Target, an Immunity 22 family protein from Bacillota: MEKEGVVSLWLGNMESEDFLEDYFSIKYTDDGDSIPSPFIKDFHICMYDIDEDFIEKEFYLKRSDNLEALLTGCSYEEVVIPQMKRFASNTLEMKYNTIIMIYNYEYSGEITNKNENLYEMKYIGAVSYK

Starting binder, a 93-residue minibinder: MIEIEEDGMRLRVTKIRVRRDEEGNINARVTALVEAEDDDGRMVKFRATIYYFVTPSGRRYVKIRSPVPLKEQIRRDLLRLAEAAVEAYLAAQ

Modelled complex:
């Protein structure tokens, strides 16, 4: 659901930064119809509810279980980091090398985890950034 | 460090990635930290990503992604910042 002032967070593990870029790639059929990105397909997201301009994503060479370390440098970090730490523990149950944040969007889908051979993703939650 | 600072605004490059594809196009992604006033006059700190693409013939395409609408002056300054960062990166190769 589009929701101004809210940011939704996913954490994951991916092989490379190039894999992360491909994870968000939109392809087209011969008829010109868009094929949703793997991310959109994995989490059953309605593309009309998000704005691609509001997607922030980052890949780290080293995995970390420290939430603040993973989120450092994100937009509105002085609000987002404390809010996410209160919502989830600063010490995560596993280490991640990938973050995905969608601003002005509240994810309410049923799918919270994706585990595949080459990557994994977990929906963490949504907080206010304003 | 490449940076622009003006009244009520500060832009700083935090990350740059430049690749040349098989067709000879330059593909660059510049991440910048923006400190500026929002529409309510409140100082905010957010991240903007500038996608900068140059064909072998020299045609340039730019897309800026940001979690908030950008005032035109901030947009122009982000373009200048990205061009300077890519130029500096390429000169260092």
């Amino acid at each position: 659901m589009e929701k101004e002032g809210v940011v939704s967070l996913w954490l994951g593990n991916m092989e490379s930064e190039d894999f992360l870029e491909d994870y968000f790639s939109i392809k087209y059929t011969d008829d010109g119809d868009s094929i949703p990105s793997p991310f959109i397909k994995d989490f059953h997201i309605c593309m009309y509810d998000i704005d691609e301009d509001f997607i922030e994503k980052e890949f780290y060479l080293k995995r970390s279980d420290n939430l603040e370390a993973l989120l450092t440098g994100c937009s509105y970090e002085e609000v987002v980091i404390p809010q996410m730490k209160r919502f989830a523990s600063n010490t995560l149950e596993m280490k991640y090398n990938t973050i995905i944040m969608i601003y002005n969007y509240e994810y309410s889908g049923e799918i919270t985890n994706k585990n595949e051979n080459l990557y994994e993703m977990k929906y963490i939650g949504a907080v206010s950034y304003k | 460090m490449i940076e622009i600072e003006e009244d009520g605004m500060r832009l700083r490059v935090t990350k740059i990635r430049v690749r040349r594809d098989e067709e000879g196009n330059i593909n660059a992604r510049v991440t910048a930290l923006v400190e500026a006033e929002d529409d309510d006059g409140r100082m905010v700190k957010f991240r903007a990503t500038i996608y900068y693409f140059v064909t072998p013939s020299g045609r340039r395409y730019v897309k800026i992604r940001s979690p908030v609408p950008l005032k035109e002056q901030i947009r122009r300054d982000l373009l200048r910042l990205a061009e300077a960062a890519v130029e500096a990166y390429l000169a260092a190769q």

The site on the target was rich in acidic and aromatic side chains. Helices contributed E17, D18, E21, E77 and E78, strands contributed E56 through F59 and Y103, and loops supplied E52 through F54, G73 through Y76, and Y129. The binder faced it with several strands and a loop. All structures and outcomes described here came from computation, and none was measured.

The first design combined K45R and R47M on one binder strand. K45 had shared a backbone hydrogen bond with target Y76 and a salt bridge with E77. R47 had rested against target E56, paired with E58 and hydrogen-bonded to the backbone at K57 and S75. Computed binding went down, and the binder could not be placed reliably. Methionine lacks arginine's charge and hydrogen-bond donors, making R47M the likelier cause, although the mutations were not separated.

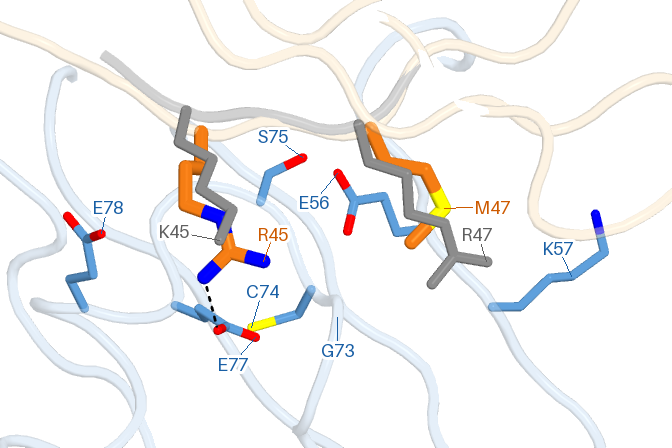
R47M and K45R near target E56, K57, S75 and E77, with old side chains in gray, new ones in orange and target residues in blue. Dashes in these pictures mark polar contacts in a single prediction; some don't hold up in repeat predictions, and the text doesn't count them.

Next came P67Y in the binder loop, where proline had touched target Y103 and its backbone had hydrogen-bonded to N104. This design was predicted to bind worse. It had no dependable binding arrangement, so poor accommodation of the large phenol ring could only be suspected.

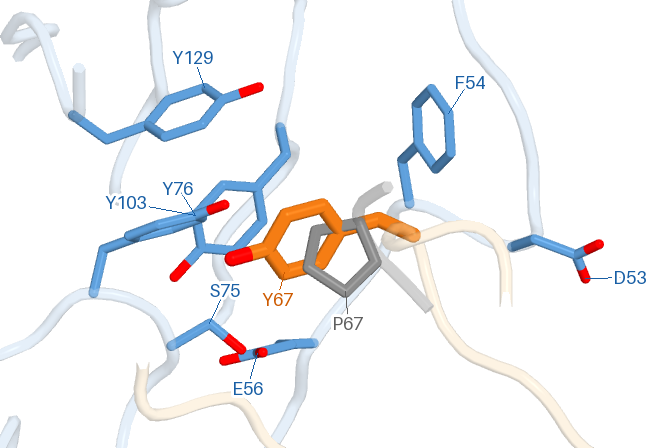
P67Y beside target F54, Y76, Y103 and Y129.

K15L and R29A changed neighboring binder strands. K15 had formed salt bridges with target E17 and E58, and R29 with E17 and E21. The pair was predicted to weaken binding and left the complex uncertain. Removing both positive charges opposite these glutamates was a plausible cause.

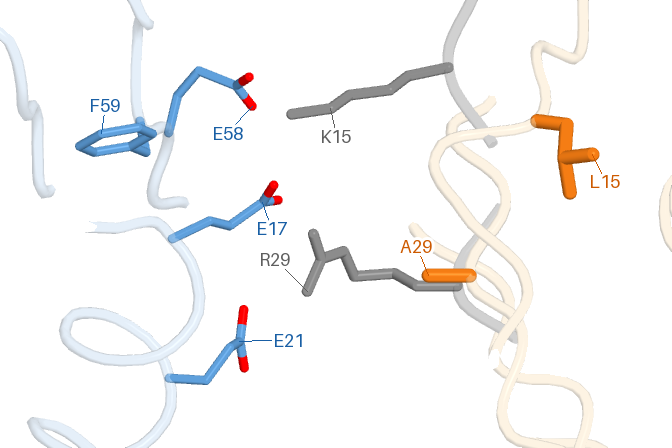
R29A and K15L, overlaid on the earlier design's pose, near target E17, E21 and E58.

R29M alone replaced the arginine that had lain against target E17 and E21 and paired with their carboxylates. Computed binding went up, and this became the best design so far. Methionine only grazed the glutamates, so the contacts did not explain the gain, but the salt bridges from position 29 appeared dispensable.

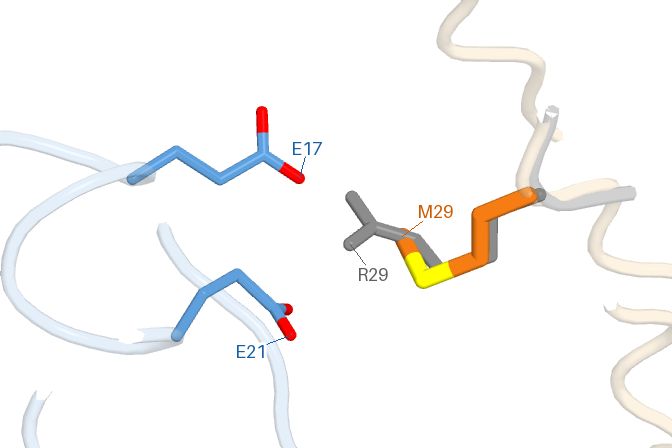
R29M opposite target E17 and E21.

With M29 carried forward, K45S and S66Y were introduced together. Binder K45 had contacted target Y76 and E77, while S66 now only skimmed D53 and F54. Computed binding was essentially unchanged, and neither mutation was kept. Serine preserved the backbone bond to Y76 but lost E77, and tyrosine added no firm contact. Elsewhere, binder R47 and K63 lost salt bridges, while K15 and M29 gained contacts. The lysine side chain at 45 seemed replaceable in this setting.

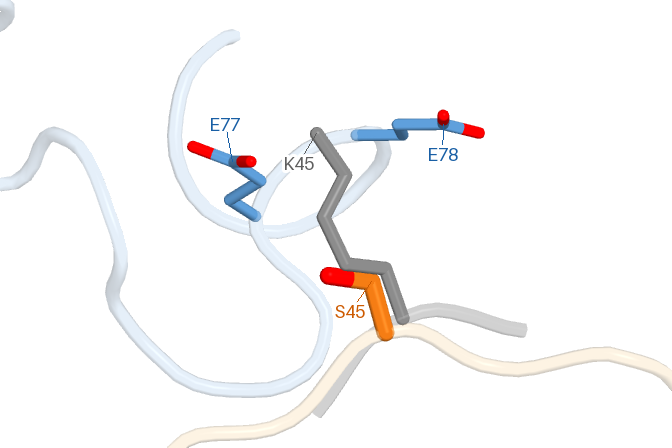
K45S near target E77 and E78.

K15R exchanged one positive side chain for another at the binder position that bridged target E17 and E58. The design was predicted to bind more weakly. Arginine retained both salt bridges and added close contact with E58, leaving no evident reason for the decline. Keeping the charge was apparently not enough.

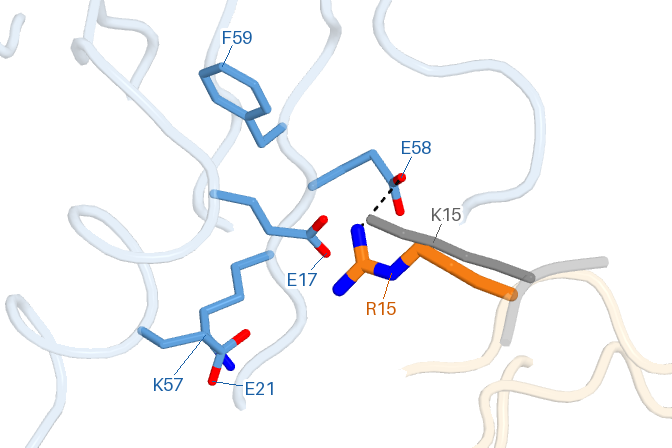
K15R among target E17, E58 and F59.

The next design paired K45P with P67D, altering the binder lysine that met target Y76 and E77 and the proline that touched Y103. Computed binding fell sharply, with no credible placement of the binder. Either mutation could have been responsible: proline lacks a backbone NH and tends to disrupt strand pairing, while aspartate brought negative charge to an aromatic patch on an acidic surface.

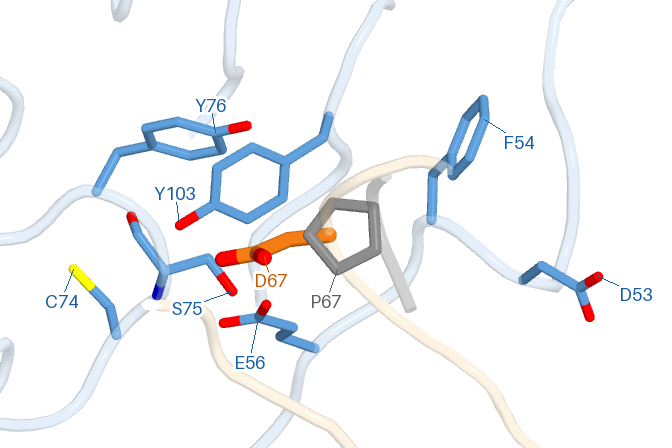
P67D, overlaid on the earlier design's pose, near target F54, E56 and Y103.

R47F and S66I replaced the binder arginine engaged with target E56, K57, E58 and S75, along with the serine at the edge of D53 and F54. The result was predicted to bind far worse, and its orientation was unresolved. Phenylalanine could supply neither a salt bridge nor side-chain hydrogen bonds, which probably mattered, though isoleucine may have contributed.

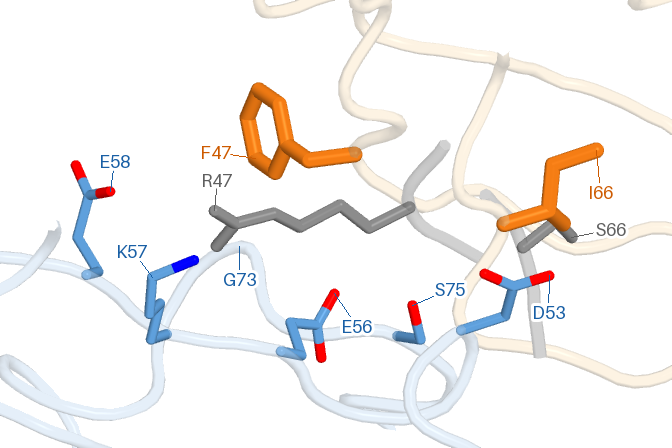
R47F and S66I near target D53, E56, E58 and S75.

Y51F and K63Q changed a binder tyrosine that brushed target K57 and a lysine that paired with D53. Together they were predicted to weaken binding. Phenylalanine made no lasting contact, and glutamine scarcely reached D53. The missing salt bridge offered one explanation and the missing tyrosine hydroxyl another.

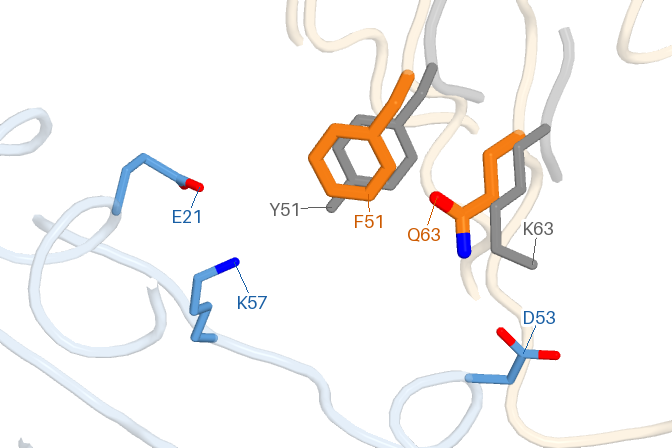
K63Q and Y51F near target D53 and K57.

P67Y was then tried with M29 present, again replacing the binder proline next to target Y103. Computed binding went down. This time the ring could be located against target F54, Y76, Y103 and Y129, with a hydrogen bond to Y129. Other contacts shifted, and binder R65 lost its close fit against D53. The bulky ring may have gained its contacts at the expense of the surrounding fit.

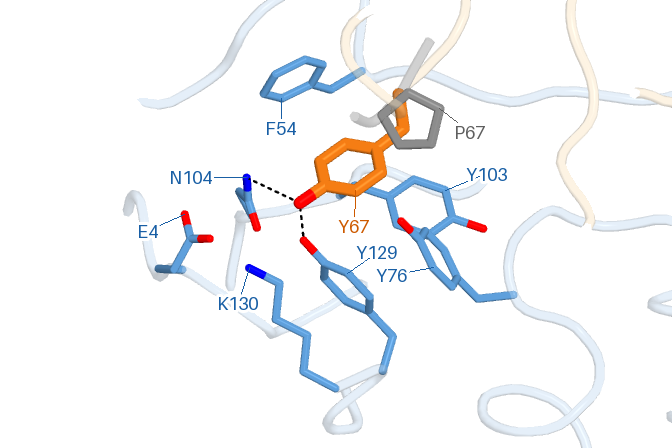
P67Y among target F54, Y76, Y103 and Y129.

Y51S shortened the binder side chain that lightly touched target K57. Computed binding stayed about level, and the mutation was not retained. Serine had no persistent contact with the target, suggesting that the tyrosine ring contributed little here.

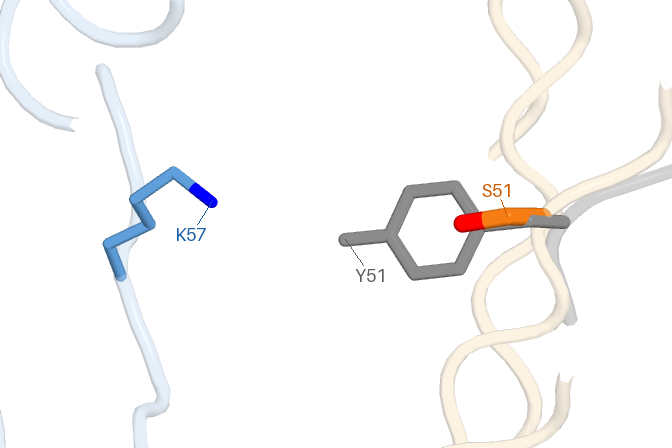
Y51S near target K57.

R65L and L70G followed. Binder R65 had lain against target E52 and D53, forming a salt bridge with E52, whereas L70 had made no regular contact. The pair was predicted to weaken binding greatly, and no trustworthy complex emerged. Leucine could not complement the acidic target loop, but glycine might also have loosened the binder's own loop.

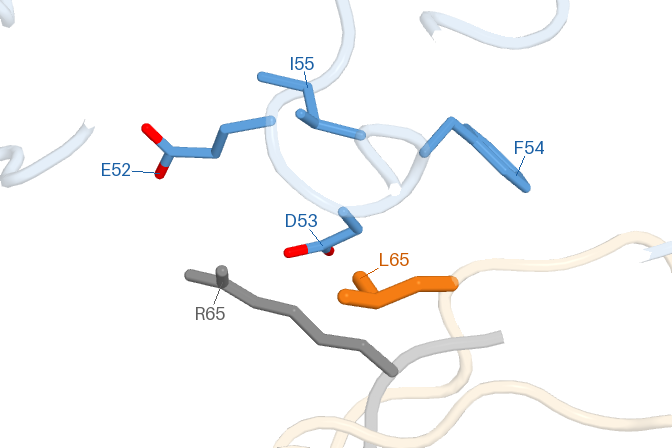
R65L beside target E52, D53 and F54.

R47K substituted lysine for the binder arginine that contacted target E56 and E58 and the backbone at K57 and S75. It made little difference to computed binding and was set aside. Lysine kept these contacts except the hydrogen bond to K57. Since the designs with methionine or phenylalanine here had fared poorly, a long, positive side chain seemed to be what counted.

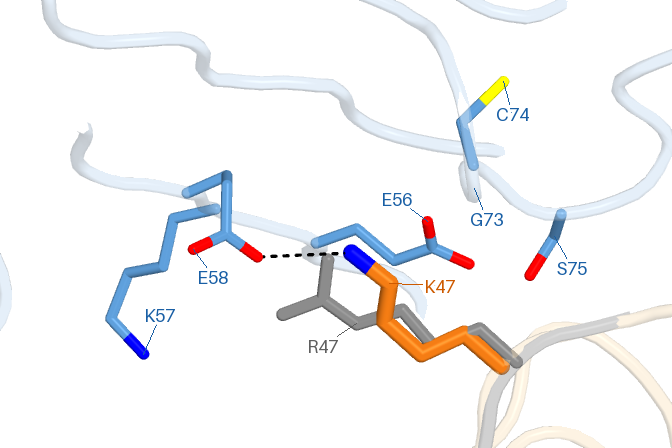
R47K near target E56, K57, E58 and S75.

Y51W enlarged the binder ring on the fringe of target K57. The design was predicted to bind worse. Tryptophan found no stable contact, and binder R47 lost its hydrogen bond to the K57 backbone. R47K had shed that bond without apparent cost, so the cause remained unclear.

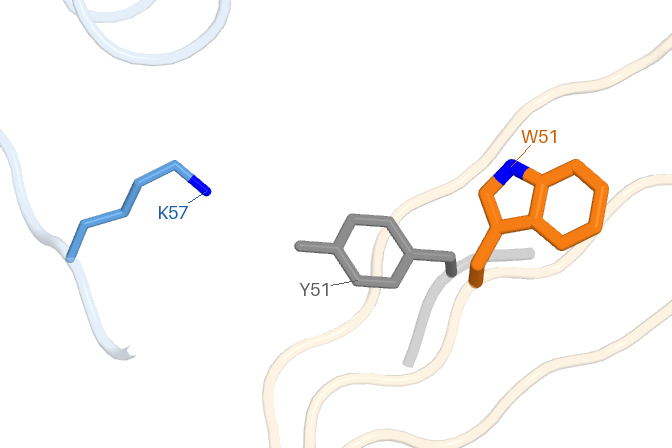
Y51W near target K57.

P67V placed a small, branched side chain where binder proline had met target Y103. Computed binding rose greatly, making this the best design so far. Valine touched both F54 and Y103, and its compact hydrocarbon probably suited these rings without the bulk of tyrosine or the charge of aspartate. Releasing proline's backbone constraint may also have helped. Binder R17 lost its salt bridge to target E17, while K15 gained a hydrogen bond to the F59 backbone, though that bond had also appeared in designs that did not improve.

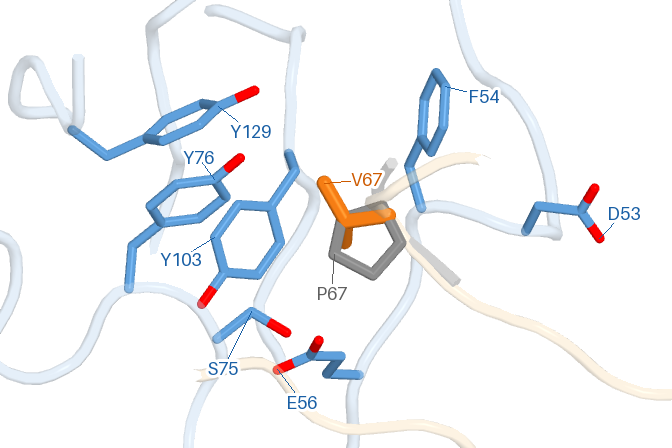
P67V beside target F54 and Y103.

On the V67 background, M29R restored the original arginine and D40E lengthened an acidic residue in a binder loop. M29 had rested against target E21, and D40 had made no sustained contact. The design was predicted to bind more tightly, and both mutations entered the best design so far. R29 again paired with target E17 and E21, and binder R17 recovered its bridge to E17, while E40 still made no sustained contact. Binder Y51 lost a hydrogen bond to target K57, and R65 came near that like charge. The restored salt bridges may have helped, but methionine had been favored earlier, so the gain could have depended on V67 or come from D40E.

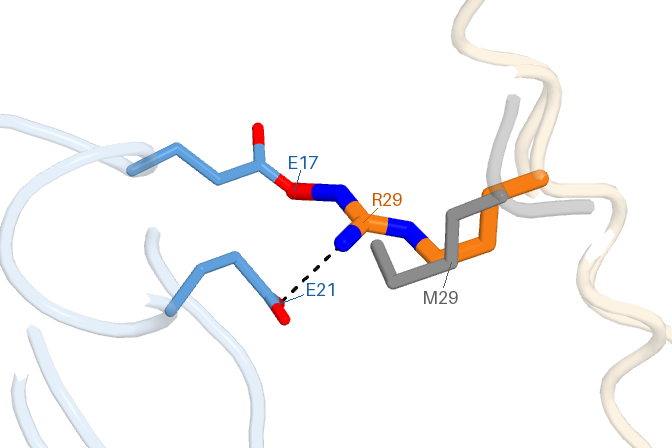
M29R opposite target E17 and E21.

V67L added a carbon to the binder side chain lying against target F54 and Y103. Computed binding hardly moved, and valine was retained. Leucine also reached Y76 and Y129, but binder K63 and R65 lost contacts with D53, and V68 lost contact with Y76. These gains and losses may have cancelled.

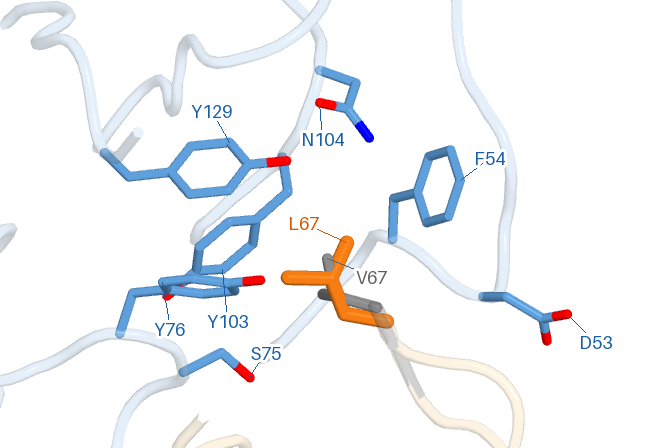
V67L among target F54, Y76, Y103 and Y129.

The best design overall differed from the start only by P67V and D40E. It had a confidently modelled interface and was predicted to bind far better than the starting binder.

Final binder: MIEIEEDGMRLRVTKIRVRRDEEGNINARVTALVEAEDDEGRMVKFRATIYYFVTPSGRRYVKIRSVVPLKEQIRRDLLRLAEAAVEAYLAAQ

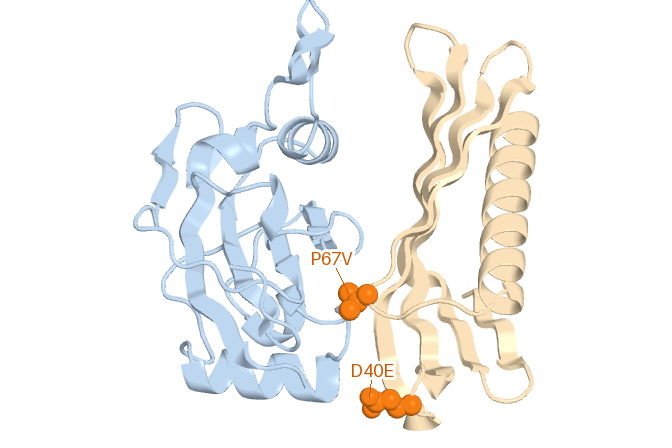
The final complex, with the target in pale blue, the binder in pale orange and the side chains that differ from the start as orange spheres.

The predictions favored a binder that met this target's acidic patches with positive side chains and its aromatic patch with a modest aliphatic one. Position 67 gave the clearest lesson: valine or leucine against target F54 and Y103 was preferred to proline, and tyrosine was disfavored despite its wider contacts. Position 47 suited arginine or lysine facing target E56 and E58, and position 15 favored lysine over arginine between E17 and E58. Binder K63 and R65 complemented target E52 and D53, though they were changed only in combination with other mutations. Binder R17, R19 and R29 faced target E17, D18 and E21, with the preference at 29 depending on the rest of the sequence.

The modelled interface also relied on a backbone hydrogen bond from binder position 45 to target Y76, with V44, F46 and V68 lying against S75 and Y76. The predictions argued against tryptophan at 51 and, less directly because the mutations came in pairs, against proline at 45, aspartate at 67 and hydrophobic replacements at 15, 47 and 65.